Scientist: The target is the flagellum biosynthesis protein FlbT from Alphaproteobacteria, with this sequence: MPLLIDFKSGDKLIINGSVLENIGGNTKILVHNNSAILREKEVLSHEDAQTPASRVYYELQNAYILLDPTERDESLKRFDQRLNEFIAACPNALDIALKVRDHVQNERVYKGLKEAQNLIKYESNVLAQFSKQLKAFLAENEQDETNSIDSDTVVDDIS

The starting minibinder has this sequence: MEWKYIKEFFKEYLEEFIKKSKKKTKKELKELIKEFFEEHKNSKNSLAVFGVVQYMMEIIKKKN

In silico complex, binder last:
């Protein structure tokens, strides 16, 4: 089934490892063959892949767009490794991680990429909630510390 | 490799934090947490940093 792509002026996309840029007016293109396609807004740079979930996405992205079979296989191996590391660090996101793995194992790599975006969103939410919890902890315990006597005056009892 | 290094680094830091928790005040320990988080919040293992900080917070909460 052909894929219809809205390709606006200035947009870039990757198709089968080639980068296309629209330097004209807004248009639409129809891709008739099965192709590895990724829009610029879906591309994660190596520089931006600095979290466990983003590293999962990055390796899977490379496995999806790279032409060389050896490089694809290496990226898939790193993807598996990054996904296992993520699961170990964040077991509460196991459902999302398993959906990513399932898509990749069934050769639905693009769907795997879209699900990995959900992994990134989950990670971002966890980190945001943690930041709020840390700020509250530091503020709450600062009040407790202000009301507490310094421990410098403690005398040890020998038992 | 990079993951392994970060786990070993955090393990050693946590062991030192536990030792310091016996000698330092809660305020001093909170400053150590703050410094650790600021240093590592953008690391490649941000979720592991989260877990380590939560563990250090629990140590402080149990300290009296």
């Amino acid at each position: 089934m052909p894929l219809l792509i809205d390709f606006k002026s200035g947009d870039k996309l990757i198709i089968n490892g080639s980068v296309l840029e629209n330097i004209g007016g807004n248009t639409k293109i129809l891709v008739h063959n099965n192709s590895a396609i990724l829009r610029e807004k879906e591309v994660l740079s190596h520089e931006d892949a600095q979290t466990p979930a983003s590293r999962v996405y990055y390796e899977l992205q490379n496995a999806y767009i790279l032409l060389d079979p050896t490089e694809r296989d290496e990226s898939l191996k790193r993807f598996d490794q990054r996904l296992n590391e993520f699961i170990a660090a964040c077991p509460n996101a196991l459902d999302i991680a398993l959906k990513v793995r399932d898509h990749v194992q069934n050769e639905r790599v693009y769907k795997g990429l879209k699900e990995a975006q959900n992994l990134i969103k989950y990670e971002s939410n966890v980190l945001a909630q943690f930041s709020k919890q840390l700020k509250a902890f530091l503020a709450e315990n600062e009040q407790d510390e202000t009301n507490s006597i310094d421990s410098d005056t403690v005398v040890d009892d020998i038992s | 490799m990079e993951w392994k290094y970060i786990k070993e680094f955090f393990k050693e830091y946590l062991e030192e934090f536990i030792k310091k928790s016996k000698k330092k005040t809660k305020k001093e320990l909170k400053e150590l947490i703050k410094e650790f988080f600021e240093e590592h919040k953008n690391s490649k293992n941000s979720l592991a940093v989260f877990g380590v900080v939560q563990y250090m917070m629990e140590i402080i909460k149990k300290k009296n």

Colleague: All the structures and binding effects we discuss are predicted by computer, and none is measured in a laboratory.

Scientist: The first step changes S to T at position 43, in a loop of the binder. How does it fare?

Colleague: It ranks better and becomes the current lead. The starting design has no reliable placement on the target, whereas this variant settles with T43 just grazing target Q50, T51 and P52. Threonine keeps the hydroxyl and adds a methyl branch, which may restrict the loop's shape. Such light contacts hardly explain the gain by themselves.

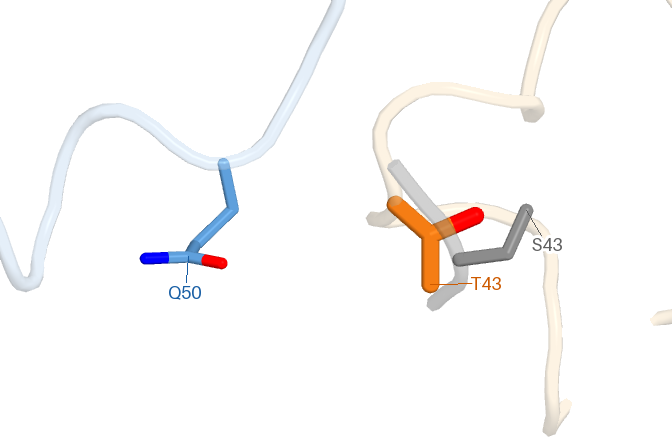
S to T at binder position 43 is shown near target Q50, with the old side chain gray, the new one orange and target residues blue. Each close-up shows one of several predicted models, with close polar atoms joined by dashes; the description keeps to bonds found in a majority of the models.

Scientist: What about S to I at position 46, in the binder's third helix?

Colleague: It ranks about the same, so serine stays. Binder S46 only brushes target T51, P52 and E123, while isoleucine rests against target L127. However, the binder shifts, its F37 leaves that same leucine, and its K44 loses a backbone-to-backbone hydrogen bond with target Q50. The new hydrophobic contact and these losses may cancel out.

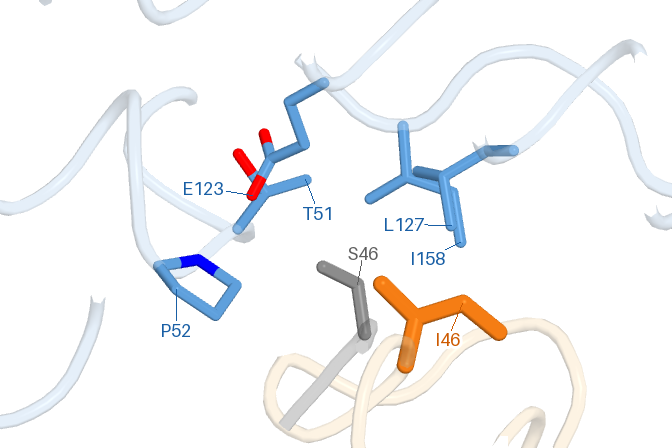
S to I at binder position 46 is shown with target T51, P52, E123 and L127.

Scientist: Suppose that helix takes F to T at position 50 together with M to Y at position 57.

Colleague: The pair comes out behind in the prediction. In the current lead, binder F50 lies against target V126, L127 and F130, and binder M57 meets target F137. The variant has no dependable bound arrangement. A small, polar threonine would plausibly cover that hydrophobic patch poorly, but the two substitutions cannot be judged separately here.

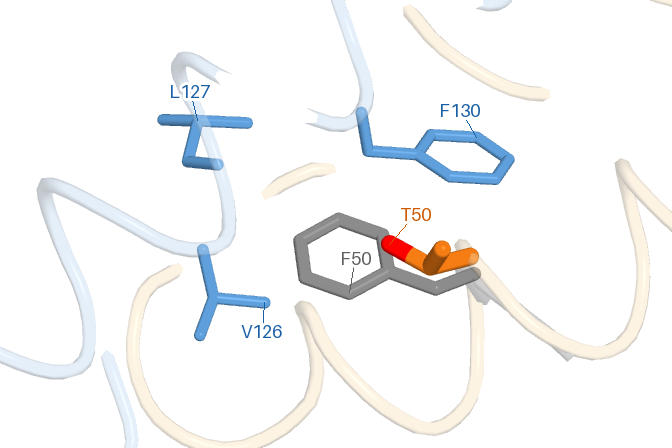
F to T at binder position 50 is overlaid on the earlier pose beside target V126, L127 and F130.

Scientist: And M to L at position 57, on its own?

Colleague: That is expected to reduce affinity sharply. Methionine contacts target F137, and with leucine the binder can no longer be placed with confidence. Both side chains are hydrophobic, so shape may be the issue: methionine's long, flexible chain can adapt to an aromatic ring in ways that branched leucine may not.

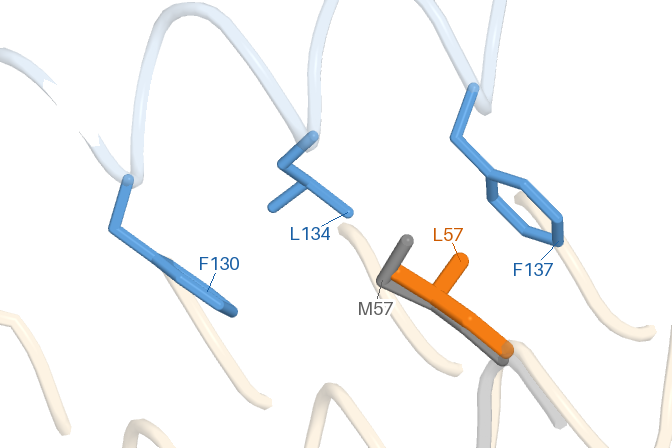
M to L at binder position 57 is overlaid on the earlier pose beside target F130, L134 and F137.

Scientist: How does the binder respond to S to T at position 46?

Colleague: It ranks worse. Serine's glancing contacts with target T51, P52 and E123 give way to an uncertain binding mode. Threonine branches close to the backbone, which helices tend to dislike, but so does the isoleucine that is tolerated here. The cause remains unclear.

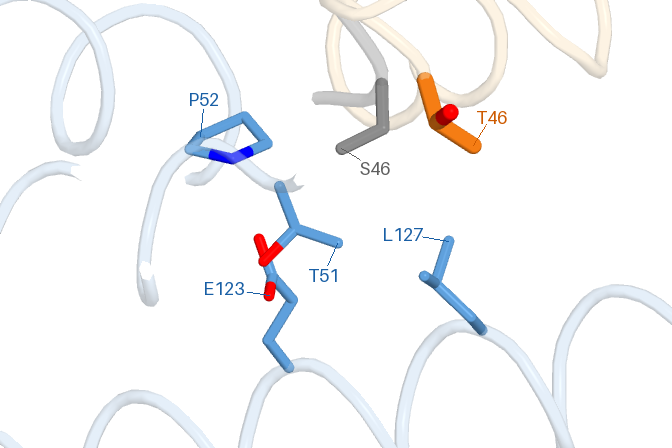
S to T at binder position 46 appears with target T51, P52, E123 and L127.

Scientist: What does K to Q at position 62 do, near the end of the binder's third helix?

Colleague: It is predicted to destabilize the complex. Binder K62 has no persistent partner on the target, yet the glutamine variant lacks a well-defined position. Removing a positive charge might alter longer-range electrostatics or the helix itself, but the contacts offer no explanation.

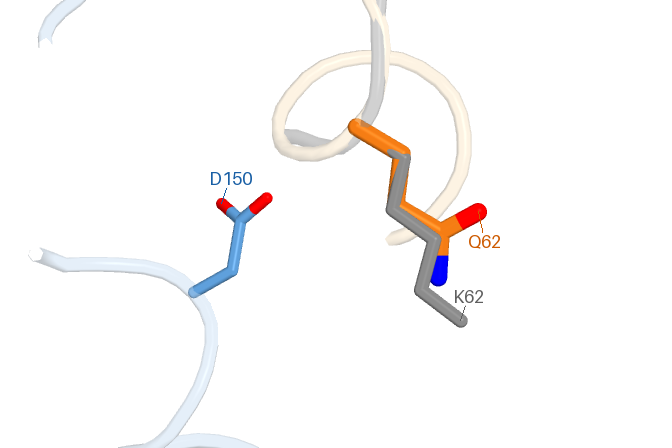
K to Q at binder position 62 is overlaid on the earlier pose with target D150.

Scientist: The next step pairs M to F at position 57 with E to L at position 58. What happens?

Colleague: It falls far behind in the prediction. Binder M57 leans on target F137, while binder E58 makes no lasting contact, and replacing both leaves the docking unresolved. A rigid ring may fit poorly where methionine fits, consistent with the leucine result, though exchanging the neighboring charge for a hydrophobic group could also contribute.

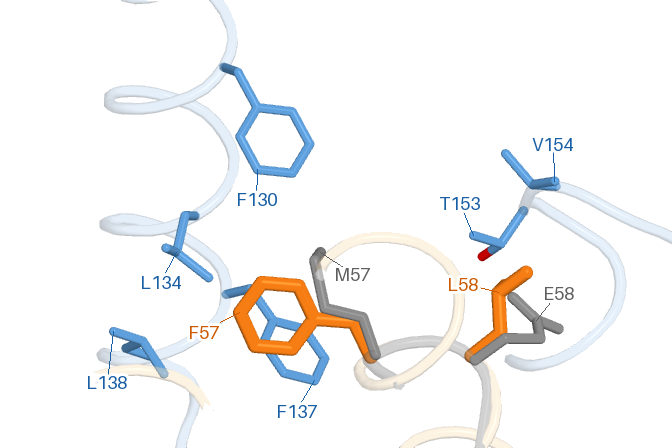
M to F at binder position 57 and E to L at position 58 are overlaid on the earlier pose near target F130, L134, F137 and L138.

Scientist: In the binder's second helix, what comes of I to Y at position 33?

Colleague: A large drop in affinity is predicted. Isoleucine only skims target L134 and F137, and the tyrosine variant finds no convincing placement. Light contact need not mean spare room: the larger ring may crowd the interface or disturb packing between the binder's helices. The current lead still carries only the T43 substitution.

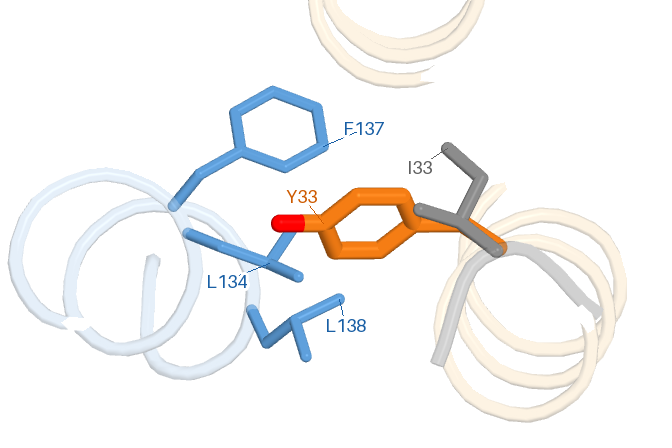
I to Y at binder position 33 is overlaid on the earlier pose beside target L134, F137 and L138.

Scientist: What about F to L at position 50, back in the third helix?

Colleague: It ranks far better and becomes the current lead. Leucine keeps phenylalanine's contacts with target L127 and F130 but gives up V126. Elsewhere, binder S46 now meets target L127 and binder M57 reaches target L134, although binder F37 loses target L127. A smaller side chain that is still hydrophobic may let the whole helix seat more comfortably.

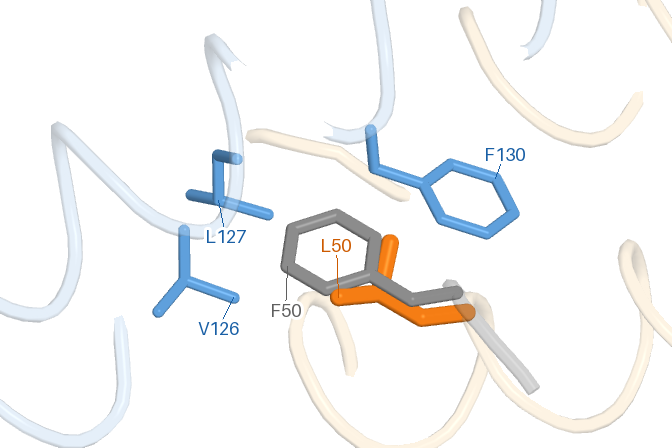
F to L at binder position 50 is shown with target V126, L127 and F130.

Scientist: One turn along that helix, how does V to Y at position 53 do?

Colleague: It is predicted to destabilize the complex severely. Binder V53 nestles against target F130, while the tyrosine variant has no trustworthy pose. The helices probably approach too closely here to accommodate a large ring in place of compact valine.

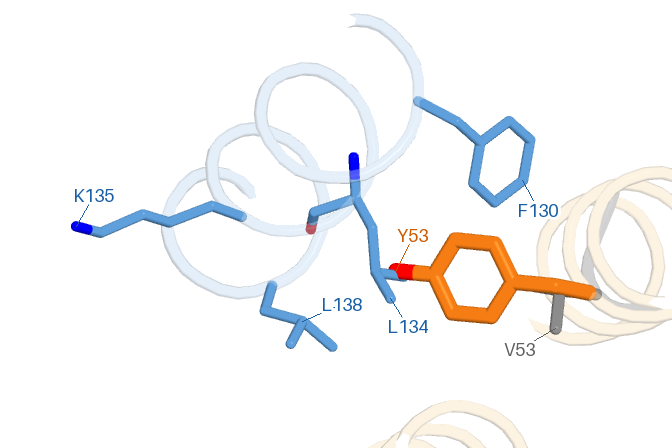
V to Y at binder position 53 is overlaid on the earlier pose near target F130, L134, K135 and L138.

Scientist: And S to Q at position 46 of the binder?

Colleague: That ranks far worse. Glutamine touches target L127, as serine now does, but the binder moves. Its K44 gains packing against target Q50, and its Q54 against target F130. In exchange, K44 loses both its backbone hydrogen bond to Q50 and its packing against target R55, and binder F37 leaves target S131. The long polar side chain may push the loop out of a favorable seat.

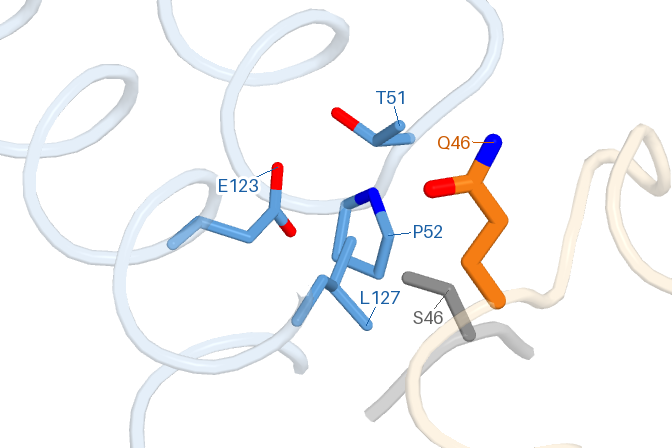
S to Q at binder position 46 appears with target T51, P52, E123 and L127.

Scientist: What follows from Q to S at position 54, in the same helix?

Colleague: Predicted affinity is essentially unchanged, and glutamine stays. Binder Q54 forms a hydrogen bond with target Q133, whereas the shorter serine merely grazes target F130. That bond seems to add little, perhaps because water can satisfy the same polar groups.

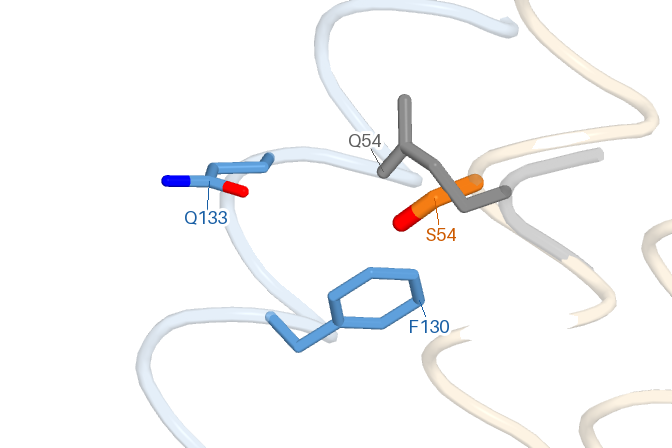
Q to S at binder position 54 is shown with target F130 and Q133.

Scientist: How about reversing a charge in the binder's second helix, with K to E at position 34?

Colleague: The two come out about level in the prediction, so lysine remains. Either residue lies against target L138. The contact probably uses the hydrocarbon stretch that both side chains have, with little dependence on the charge at the tip.

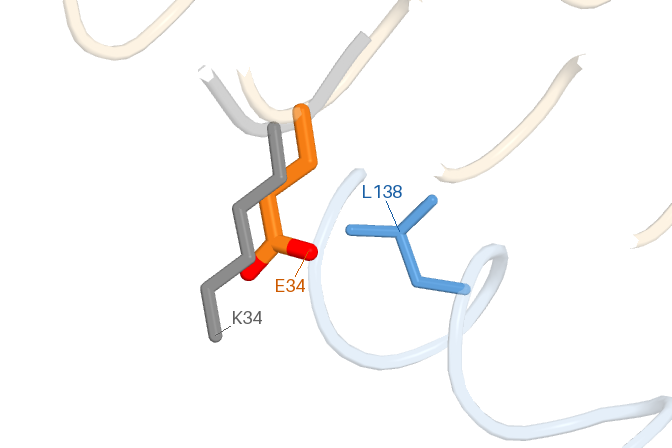
K to E at binder position 34 is shown beside target L138.

Scientist: Earlier in that helix, what does E to I at position 28 do?

Colleague: It is expected to reduce affinity greatly. Binder E28 has no stable contact with the target, yet with isoleucine the bound arrangement becomes uncertain. The interface does not account for this. Glutamate may help maintain the binder's own lysine-rich helix.

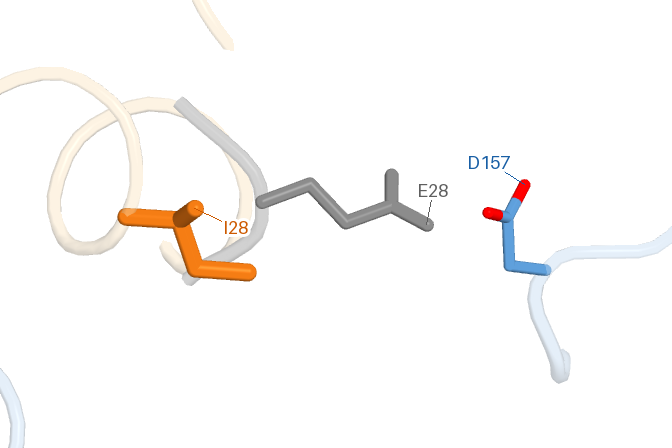
E to I at binder position 28 is overlaid on the earlier pose with target D157.

Scientist: This step combines S to L at position 46 and L to F at position 47, early in the binder's third helix. How does it compare?

Colleague: It is predicted to stabilize the complex, and both substitutions enter the current lead. Binder L46 contacts target P52 and E123, where serine meets L127. Binder F47 keeps the old leucine's contacts with target P52, F86, A89 and E123 and adds C90.

Meanwhile, target L127 regains binder F37 and loses binder L50, and binder M57 picks up target F130. Binder K44 also comes near the like charge of target R55, a possible cost. The larger hydrophobic side chains may fill this end of the site more fully, but neither can take the credit alone.

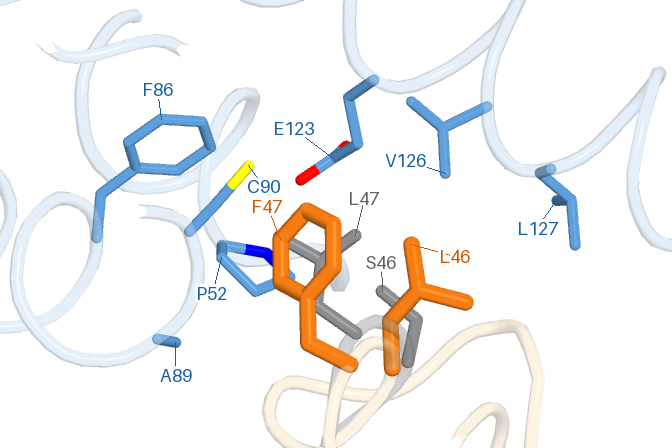
S to L at binder position 46 and L to F at position 47 appear with target P52, F86, A89, C90, E123 and L127.

Scientist: From there, what about F to I at position 47?

Colleague: It ranks far worse, so phenylalanine is retained. The ring sits among target P52, F86, A89, C90 and E123, and with isoleucine no reliable complex emerges. A shorter side chain branched near the backbone probably cannot reach into that pocket as phenylalanine or leucine does.

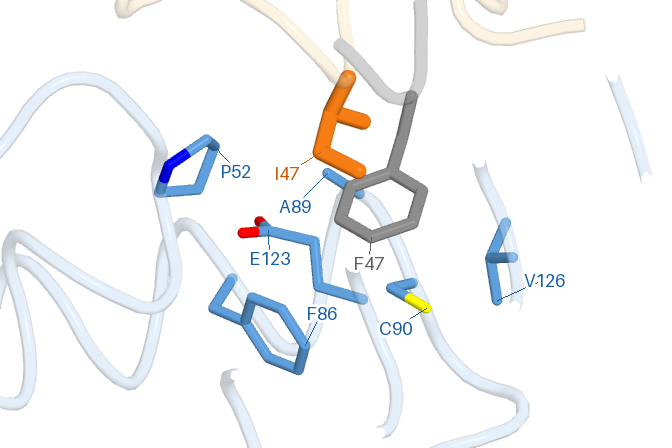
F to I at binder position 47 is shown with target P52, F86, A89, C90 and E123.

Scientist: How does K to H at position 34 fare in the second helix?

Colleague: It makes no clear difference to the ranking and is not adopted. Histidine preserves lysine's contact with target L138, although the binder shifts and its Q54 loses the hydrogen bond to target Q133. This again suggests a tolerant position and a dispensable bond.

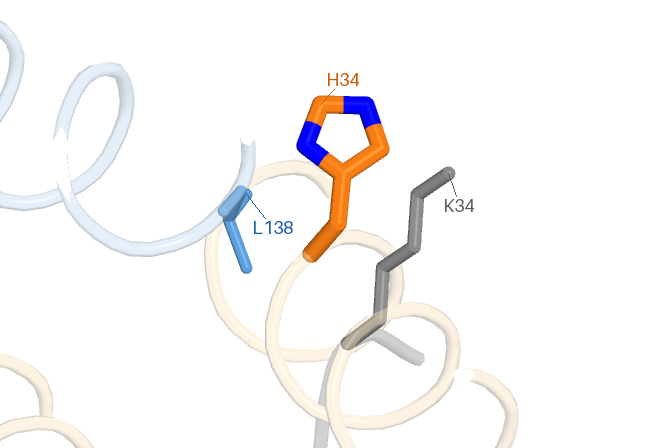
K to H at binder position 34 is shown beside target L138.

Scientist: And F to R at position 37, a turn farther along?

Colleague: The prediction puts it far behind. Binder F37 spans target L127, F130, S131 and L134, while arginine retains only L134. Binder M57 also loses target F130, and binder Q54 its hydrogen bond to target Q133. Binder K44 no longer has its charge close to target R55, but any relief appears insufficient. A charged, flexible side chain seems a poor cover for this largely hydrophobic surface.

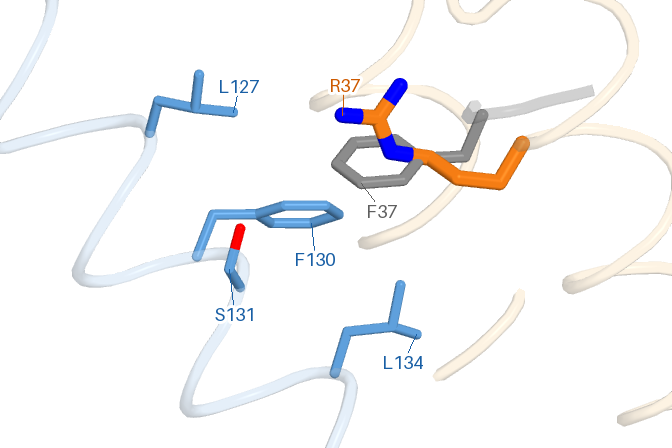
F to R at binder position 37 appears with target L127, F130, S131 and L134.

Scientist: What if that helix takes K to V at position 30 along with F to W at position 37?

Colleague: Together they are expected to reduce affinity substantially. Binder K30 lies along target F137, L138 and N141, and valine drops L138. Tryptophan keeps target F130 and L134 but loses L127 and S131.

New contacts form from binder Y5 to target A89 and from binder I33 to target F137. However, binder V53 leaves target L134, and binder K44 loses its backbone bond to target Q50, along with its closeness to the charge of target R55. Valine may be too short or tryptophan too bulky, and this step cannot distinguish the two.

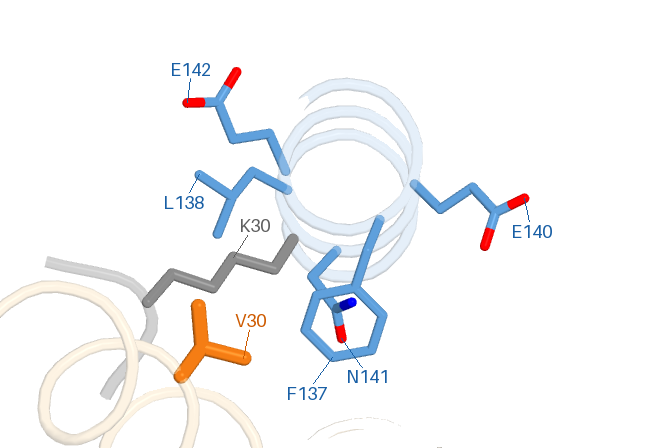
K to V at binder position 30 is shown with target F137, L138 and N141.

Scientist: Which design is best overall?

Colleague: The one with S to T at position 43, S to L at position 46, L to F at position 47 and F to L at position 50. It ranks far better than the start, and its interface is predicted with confidence.

Its sequence is: MEWKYIKEFFKEYLEEFIKKSKKKTKKELKELIKEFFEEHKNTKNLFAVLGVVQYMMEIIKKKN

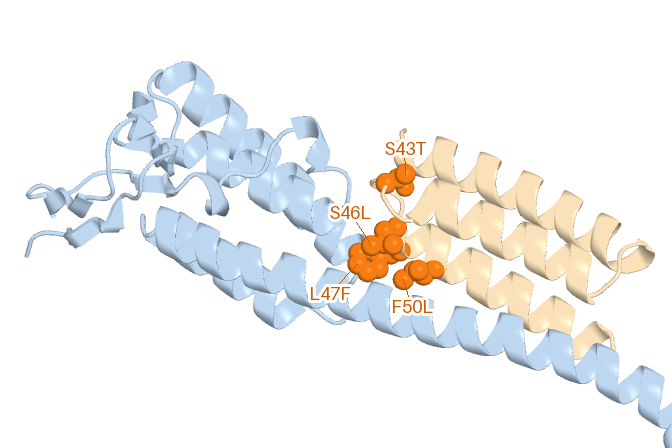
The whole final complex is shown with the target pale blue, the binder pale orange and the side chains that differ from the start as orange spheres.

Scientist: So what does this target want from a binder?

Colleague: The predictions favor closely fitted hydrophobic side chains in two areas. At the target pocket around P52, F86, A89, C90 and E123, they favor binder F47 paired with L46. Along the target helix bearing L127, F130, L134 and F137, they favor a binder with phenylalanine at 37, leucine at 50, compact valine at 53 and flexible methionine at 57. Binder K30, I60 and K61 add further cover for target F137.

In the binder's loop, they favor threonine at 43, next to the K44 backbone hydrogen bond with target Q50. Binder positions 34 and 54 accept the polar alternatives tried.

The predictions argue against tyrosine at binder position 33 or 53, arginine at 37, threonine or glutamine at 46, isoleucine at 47 and leucine at 57, so hydrophobicity appears to need a matching shape. They also favor keeping the charged binder residues E28 and K62, even though neither has a steady partner on the target.